Q: The target is a DNA alkylation repair protein from Anoxynatronum.

Target sequence: MGKKILRCTIVPAEISLPSDILEIADILLMDQDDLVRKGYGWMLKAASEAHQQEIHDYVMKRKTEMPRTSLRYAIEKMPKELKAAAMEK

Starting binder: DDDEEDDEEAREVKKIVKKLMKRIKKALKKKDDTDKGKKRLDKLFKNIDLILQSQLKQELRDRRRDRDD

Here is the predicted structure of the unmutated complex.
Amino acid sequence: MGKKILRCTIVPAEISLPSDILEIADILLMDQDDLVRKGYGWMLKAASEAHQQEIHDYVMKRKTEMPRTSLRYAIEKMPKELKAAAMEK
Amino acid sequence: DDDEEDDEEAREVKKIVKKLMKRIKKALKKKDDTDKGKKRLDKLFKNIDLILQSQLKQELRDRRRDRDD
Repeated sequence: MGKKILRCTIVPAEISLPSDILEIADILLMDQDDLVRKGYGWMLKAASEAHQQEIHDYVMKRKTEMPRTSLRYAIEKMPKELKAAAMEK
Repeated sequence: DDDEEDDEEAREVKKIVKKLMKRIKKALKKKDDTDKGKKRLDKLFKNIDLILQSQLKQELRDRRRDRDD
């Protein structure tokens, strides 16, 4: 009876990986819809918990095209050095 | 019994997930419409849905926590 979802949900790291996530981010990168931007920013954030370097490299490659909203979500969990590099123009 | 009316944020996340999945499905269907591609897409959508729902719960908890401080 006391079955409930843990407050700490584990992200499936078995989403293979960065290639699938990055392909999706590229598909959505140019979308102007705020909900789409928020969604893939969250997706990148979740992936960065298991694949931080790969997600950061992607963000650095696309940061001039990526909306600020998506970029901030994608790097939210990264160490401050990586965040600073991504926030630089 | 009006608790469901406070699900505005949950509805927004469902819109986000639905819209993302629609856009991704459309694009990947064009690129990779083989049986293997469909299985990969199916698995990927399952995981994306879980990730986004989990992130929403964290965002909603963070918003409430900031308000409680």

A: All structures and outcomes here are computed predictions, not laboratory measurements.

Q: What does swapping the binder's lysine 57 to asparagine do?

A: The mutant scores level with the starting design, which remains the running best. Neither side chain at this second-helix position keeps hold of the target, so there is apparently little to lose with the positive charge.

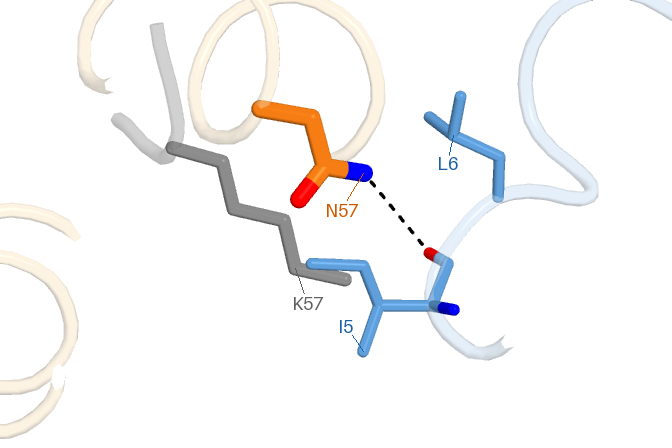
Lysine 57 to asparagine near the target's Ile5 and Leu6, with the old side chain in gray, the new in orange and target residues in blue. Throughout, dashed lines are the polar contacts of just the one model drawn; a bond that most other predictions lack is treated as absent in the text.

Q: And leucine 56 to phenylalanine, next door?

A: The score holds steady. Leucine rests against the target's Trp42, while the larger ring finds no lasting partner. That leucine contact seems dispensable.

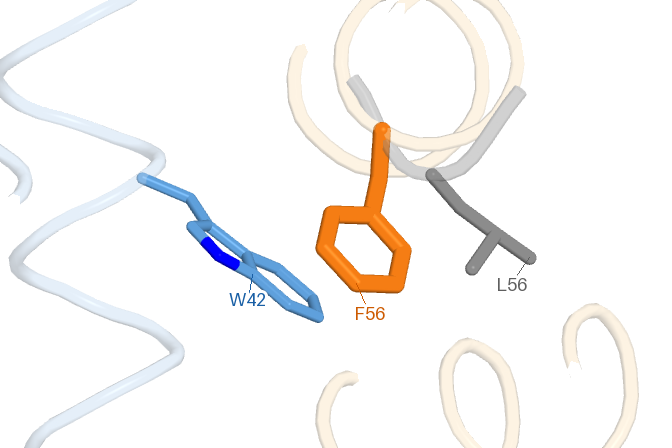
Leucine 56 to phenylalanine, with the target's Trp42.

Q: What about isoleucine 24 to leucine, serine 54 to isoleucine and arginine 64 to isoleucine together?

A: This mutant ties with the running best. In the first helix, leucine keeps isoleucine's hydrophobic contacts with the target's Ile24 and Leu28 and adds Ile27. Binder positions 54 and 64, in the second helix, have no regular partner before or after.

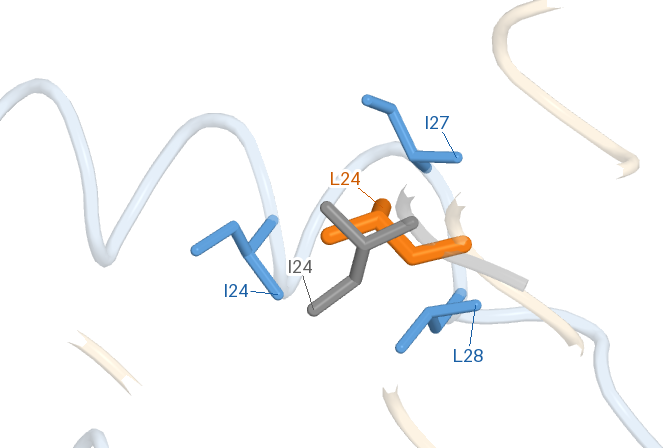
Isoleucine 24 to leucine, with the target's Ile24, Ile27 and Leu28.

Q: How does glutamine 58 to asparagine fare?

A: It is computed to be neutral. Neither amide at this second-helix site engages the target consistently. Elsewhere, the binder's Ile51 meets the target's Pro12, while its Ile48 and Leu52 lose touch with the target's Met43 and Trp42, respectively.

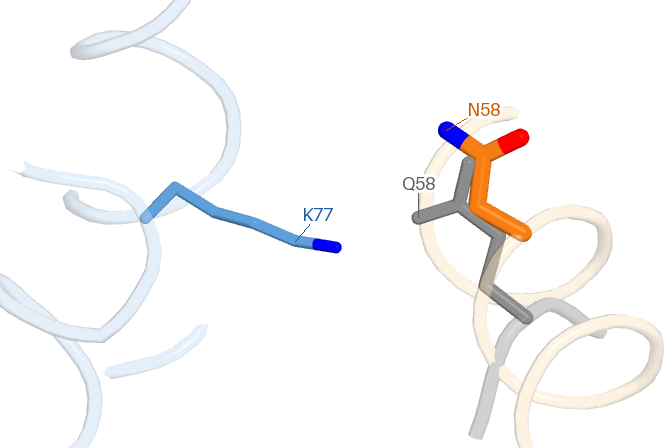
Glutamine 58 to asparagine, with the target's Lys77.

Q: What happens with leucine 56 to valine?

A: There is no real change in score. The shorter valine still reaches the target's Trp42. Since phenylalanine is tolerated too, the size of this side chain appears to matter little.

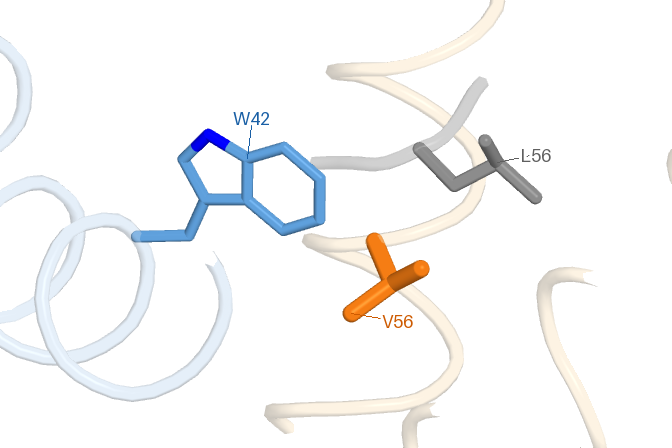
Leucine 56 to valine, with the target's Trp42.

Q: And leucine 52 to phenylalanine, a helical turn earlier?

A: It scores about the same as the running best. Leucine touches the target's Trp42, and phenylalanine spreads across Gly39, Trp42 and Met43. This nonpolar patch has room for a ring, but covering more of it brings no predicted gain.

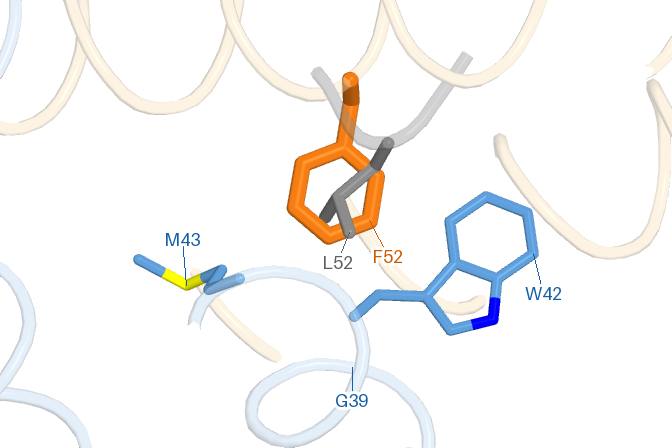
Leucine 52 to phenylalanine, with the target's Gly39, Trp42 and Met43.

Q: Suppose a mutant combines glutamine 55 to methionine, leucine 56 to phenylalanine and lysine 57 to methionine?

A: The combination comes out even. Glutamine 55 lies against the target's Trp42 and Ala46, whereas methionine keeps only Ala46. This time the phenylalanine meets the target's Gly39 as well as Trp42, and binder position 57 stays uninvolved. A greasier stretch of helix seems to rearrange contacts without benefit.

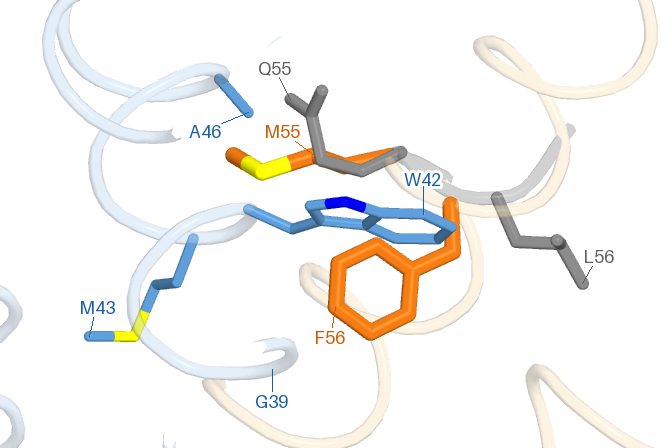
Glutamine 55 to methionine and leucine 56 to phenylalanine, with the target's Gly39, Trp42, Met43 and Ala46 and the old binder laid onto the new pose.

Q: What does glutamine 58 to histidine give?

A: A score on a par with the running best. Histidine forms a hydrogen bond to the target's Lys77, where glutamine has no settled partner. A bond to a flexible loop lysine may be worth little when water can serve equally well.

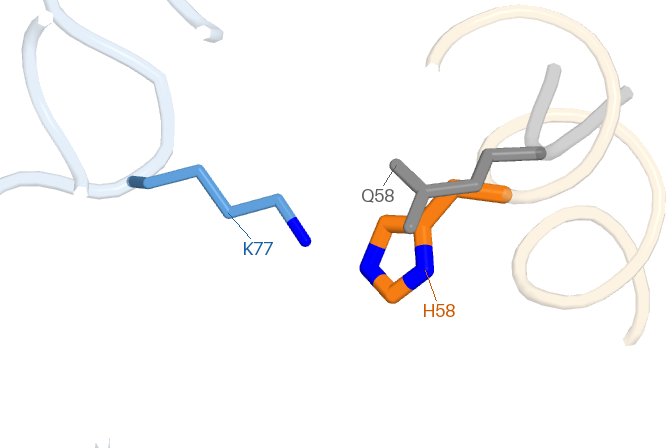
Glutamine 58 to histidine, with the target's Lys77.

Q: How about asparagine 47 to arginine, in the second helix?

A: That swap is computed to be neither favorable nor unfavorable. Asparagine sits against the target's Ile15, and arginine only grazes Glu14 and Leu17. Despite the nearby acid, the new positive charge forms no salt bridge.

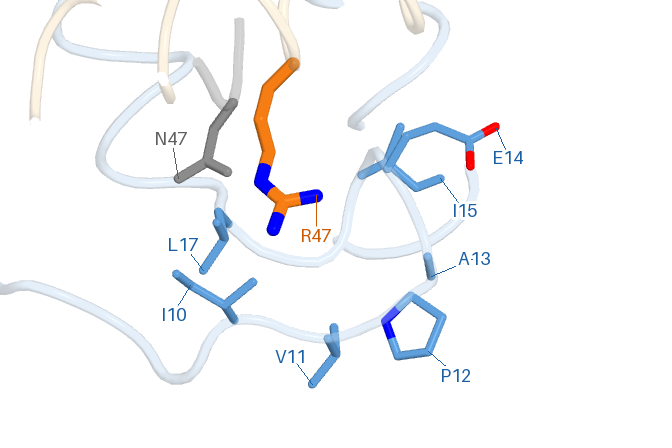
Asparagine 47 to arginine, beside the target stretch from Ile10 to Leu17, including Glu14 and Ile15.

Q: And leucine 44 to serine, in the same helix?

A: The mutant scores level with the running best. Leucine covers the target's Asp20 and Ile24, while the small, polar serine just brushes Asp20. The binder's Leu20 gains the target's Tyr40 and its Lys31 pairs with the target's Glu23, which might offset the loss.

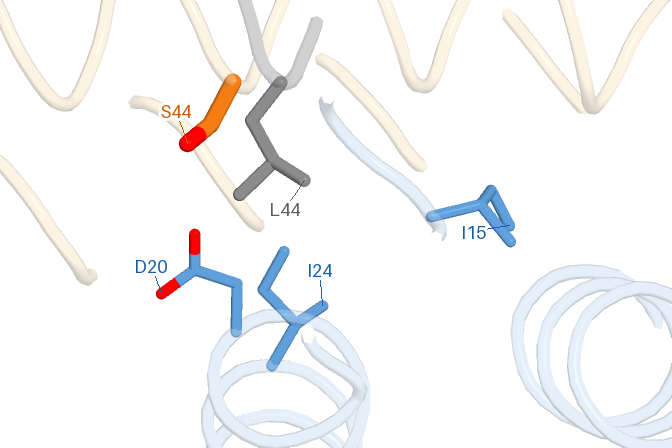
Leucine 44 to serine, with the target's Ile15, Asp20 and Ile24.

Q: What comes of leucine 20 to lysine, in the first helix?

A: It scores far below the running best. Leucine nestles among the target's Leu28, Val36 and Gly39, and with lysine the binder can no longer be placed reliably. The likely cause is the cost of burying a charge on a nonpolar surface.

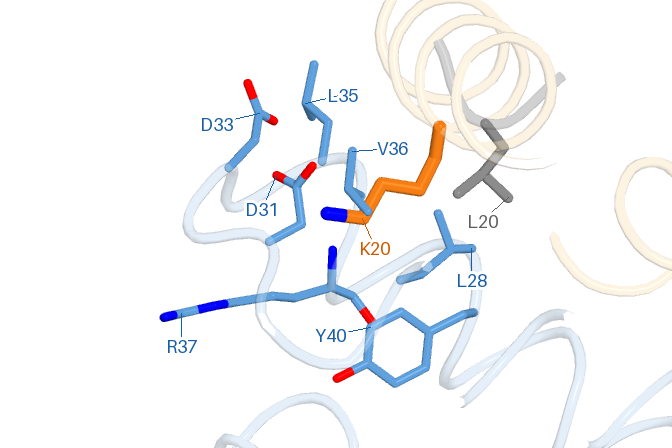
Leucine 20 to lysine, laid onto the earlier design's pose, with target residues including Leu28, Val36 and Tyr40.

Q: What about arginine 23 to tryptophan, arginine 40 to lysine and asparagine 47 to tyrosine?

A: Together they are computed to be unfavorable, and the binder's placement becomes uncertain. Originally, the binder's Arg23 lies against the target's Leu28 and forms a salt bridge with Asp31, its Arg40 pairs with the target's Asp20 and Glu23, and its Asn47 touches the target's Ile15. Tryptophan cannot form a salt bridge, lysine has less reach than arginine, and tyrosine adds bulk. Any of these could contribute, but none can be singled out.

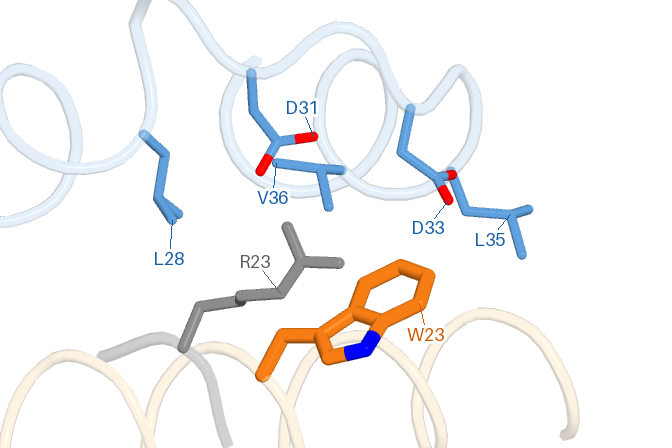
Arginine 23 to tryptophan, with the target's Leu28, Asp31, Asp33, Leu35 and Val36.

Q: How does leucine 52 to isoleucine compare?

A: It matches the running best. The contact with the target's Trp42 gives way to a faint one with Met43. As with phenylalanine, the exact hydrophobic shape here seems unimportant.

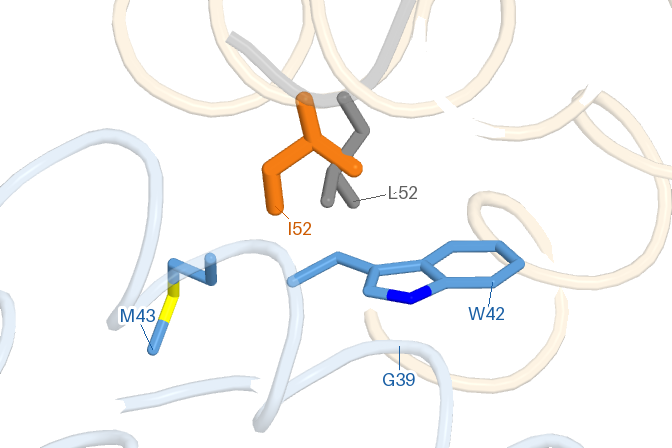
Leucine 52 to isoleucine, with the target's Gly39, Trp42 and Met43.

Q: And isoleucine 24 to leucine with asparagine 47 to glutamate and leucine 52 to valine?

A: The score is essentially unchanged, although the binder shifts on the target. Leucine again adds the target's Ile27, and valine retains Trp42. Glutamate leaves the target's Ile15 and sits near Asp20, a like charge. That repulsion may be balanced by the binder's Lys43 pairing with the same aspartate and its Ile51 reaching the target's Ile21 and Met43.

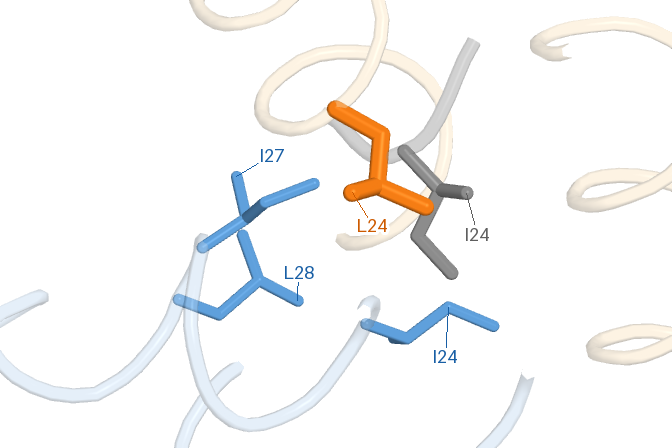
Isoleucine 24 to leucine, with the target's Ile24, Ile27 and Leu28.

Q: What does asparagine 47 to threonine do?

A: This mutant scores above the starting design and becomes the running best. Threonine gives up the target's Ile15 and only skims Ile21. Elsewhere, the binder's Glu9 forms a salt bridge with the target's Lys38, its Ile51 meets the target's Met43, and its Glu59 no longer sits close to the target's like-charged Glu76. A compact, uncharged side chain may let the helices settle better, an advantage not seen with arginine.

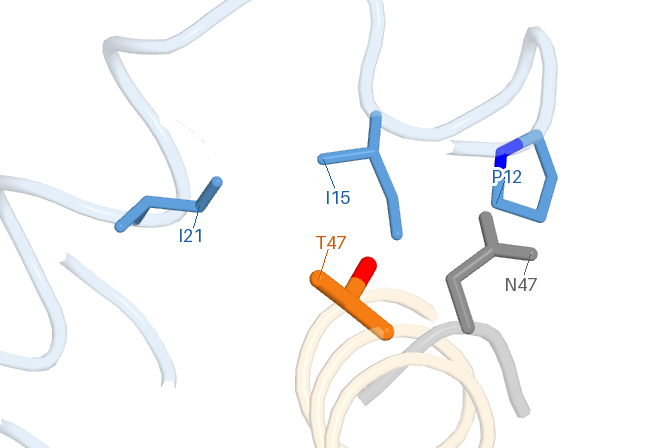
Asparagine 47 to threonine, with the target's Pro12, Ile15 and Ile21.

Q: With Thr47 in the binder, what about glutamine 53 to alanine?

A: The swap is computed to be favorable and joins Thr47 in the running best. The contacts do not explain why: neither residue engages the target, the binder's Arg23 loses the target's Leu28, and its Glu59 is back near the target's Glu76. Alanine favors helices, so it may steady the binder's second helix.

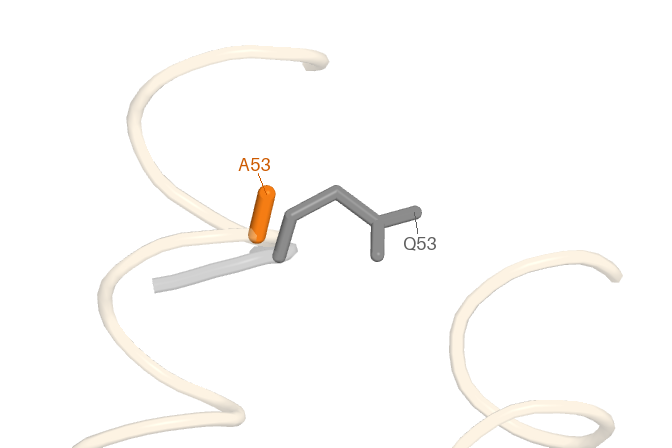
Glutamine 53 to alanine, with no target residue close enough to draw.

Q: And glutamate 59 to phenylalanine on that background?

A: It scores below the running best and is dropped. Although near the target's Glu76, this second-helix glutamate leans on Trp42 and forms a salt bridge with Lys45. Phenylalanine keeps neither contact. In the first helix, the binder's Glu9, Glu12 and Leu20 lose the target's Lys38, Leu35 and Leu28, respectively, though its Ile16 gains the target's Trp42. The glutamate's contacts appear to outweigh the repulsion.

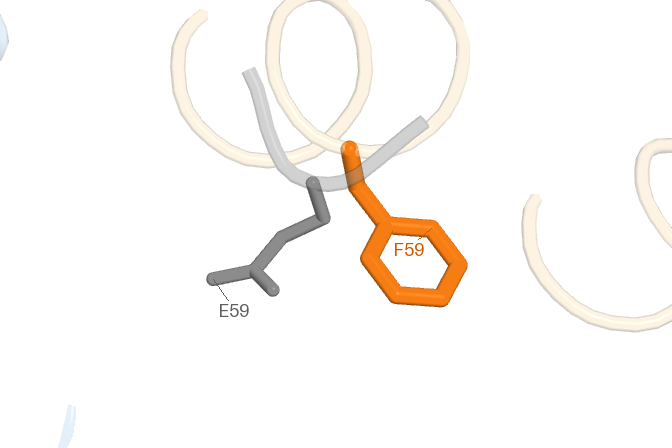
Glutamate 59 to phenylalanine, with the old binder laid onto the new pose and no target residue near enough to show.

Q: What about serine 54 to isoleucine, glutamine 58 to arginine and arginine 61 to glutamate?

A: The trio scores above the running best, and all are kept. Glutamine 58 only brushes the target's Glu49 and Lys77, whereas arginine lies along Glu49 and hydrogen-bonds to the backbone of Ala46. The binder's Gln55 also gains the target's Lys45. Position 54 trades a faint contact with the target's Thr9 for one with Glu14, and position 61 has no partner either way. Arginine may reach where asparagine and histidine do not, but no mutant isolates its contribution.

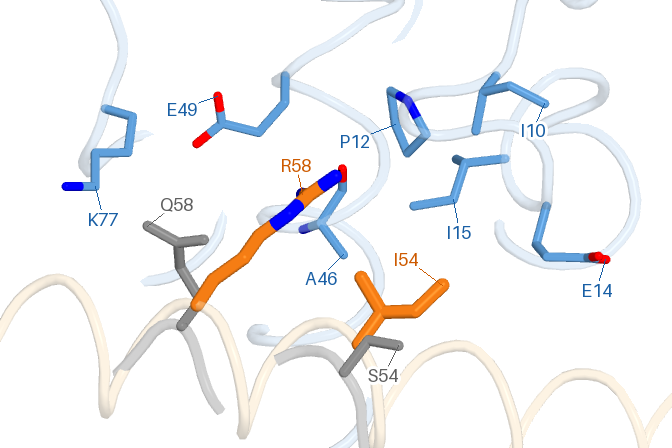
Glutamine 58 to arginine and serine 54 to isoleucine, with target residues including Glu14, Ala46, Glu49 and Lys77.

Q: Which design is best overall?

A: That last mutant, which adds Thr47, Ala53, Ile54, Arg58 and Glu61 to the starting binder. It scores far above the start, and its interface is predicted with confidence.

Final binder: DDDEEDDEEAREVKKIVKKLMKRIKKALKKKDDTDKGKKRLDKLFKTIDLILAIQLKRELEDRRRDRDD

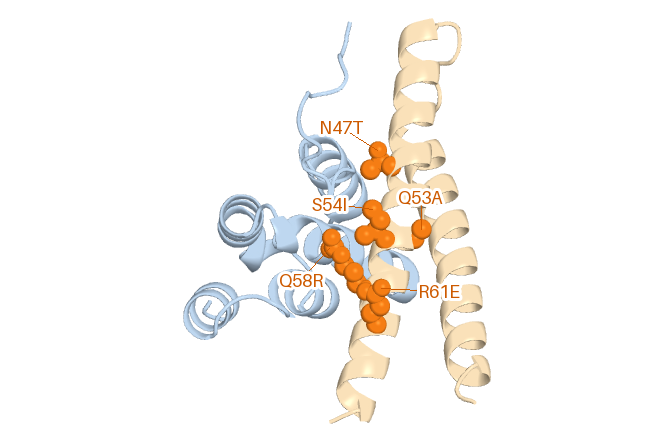
The whole final complex, with the target pale blue, the binder pale orange and side chains that differ from the start as orange spheres.

Q: What does this target want from a binder?

A: The predictions favor a hydrophobic center with charged partners around it. The clearest need is a nonpolar side chain at binder position 20, where leucine meets the target's Leu28, Val36 and Gly39. The binder's Ile16, Ile24, Ile48, Ile51 and Leu52 extend that center over the target's Leu35, Ile24, Ile21, Met43 and Trp42. Positions 52 and 56 accept varied hydrophobic shapes, and 44 even tolerates serine.

Around the edge, the binder's Lys19 and Arg23 face the target's Asp31 and Asp33, and its Arg40 and Lys43 face the target's Glu23 and Asp20. Binder acids meet target lysines: Glu9 and Glu12 with Lys38, Glu59 with Lys45, and Asp62 with Lys77. Most of these pairs are not tested individually.

The predictions also favor compact threonine at binder position 47, alanine at 53, and arginine at 58 together with Ile54 and Glu61. They argue against lysine at 20, against trading the acid at 59 for phenylalanine, and against combining Trp23, Lys40 and Tyr47 in the binder. Simply adding hydrophobic bulk around the target's Trp42 brings no predicted benefit.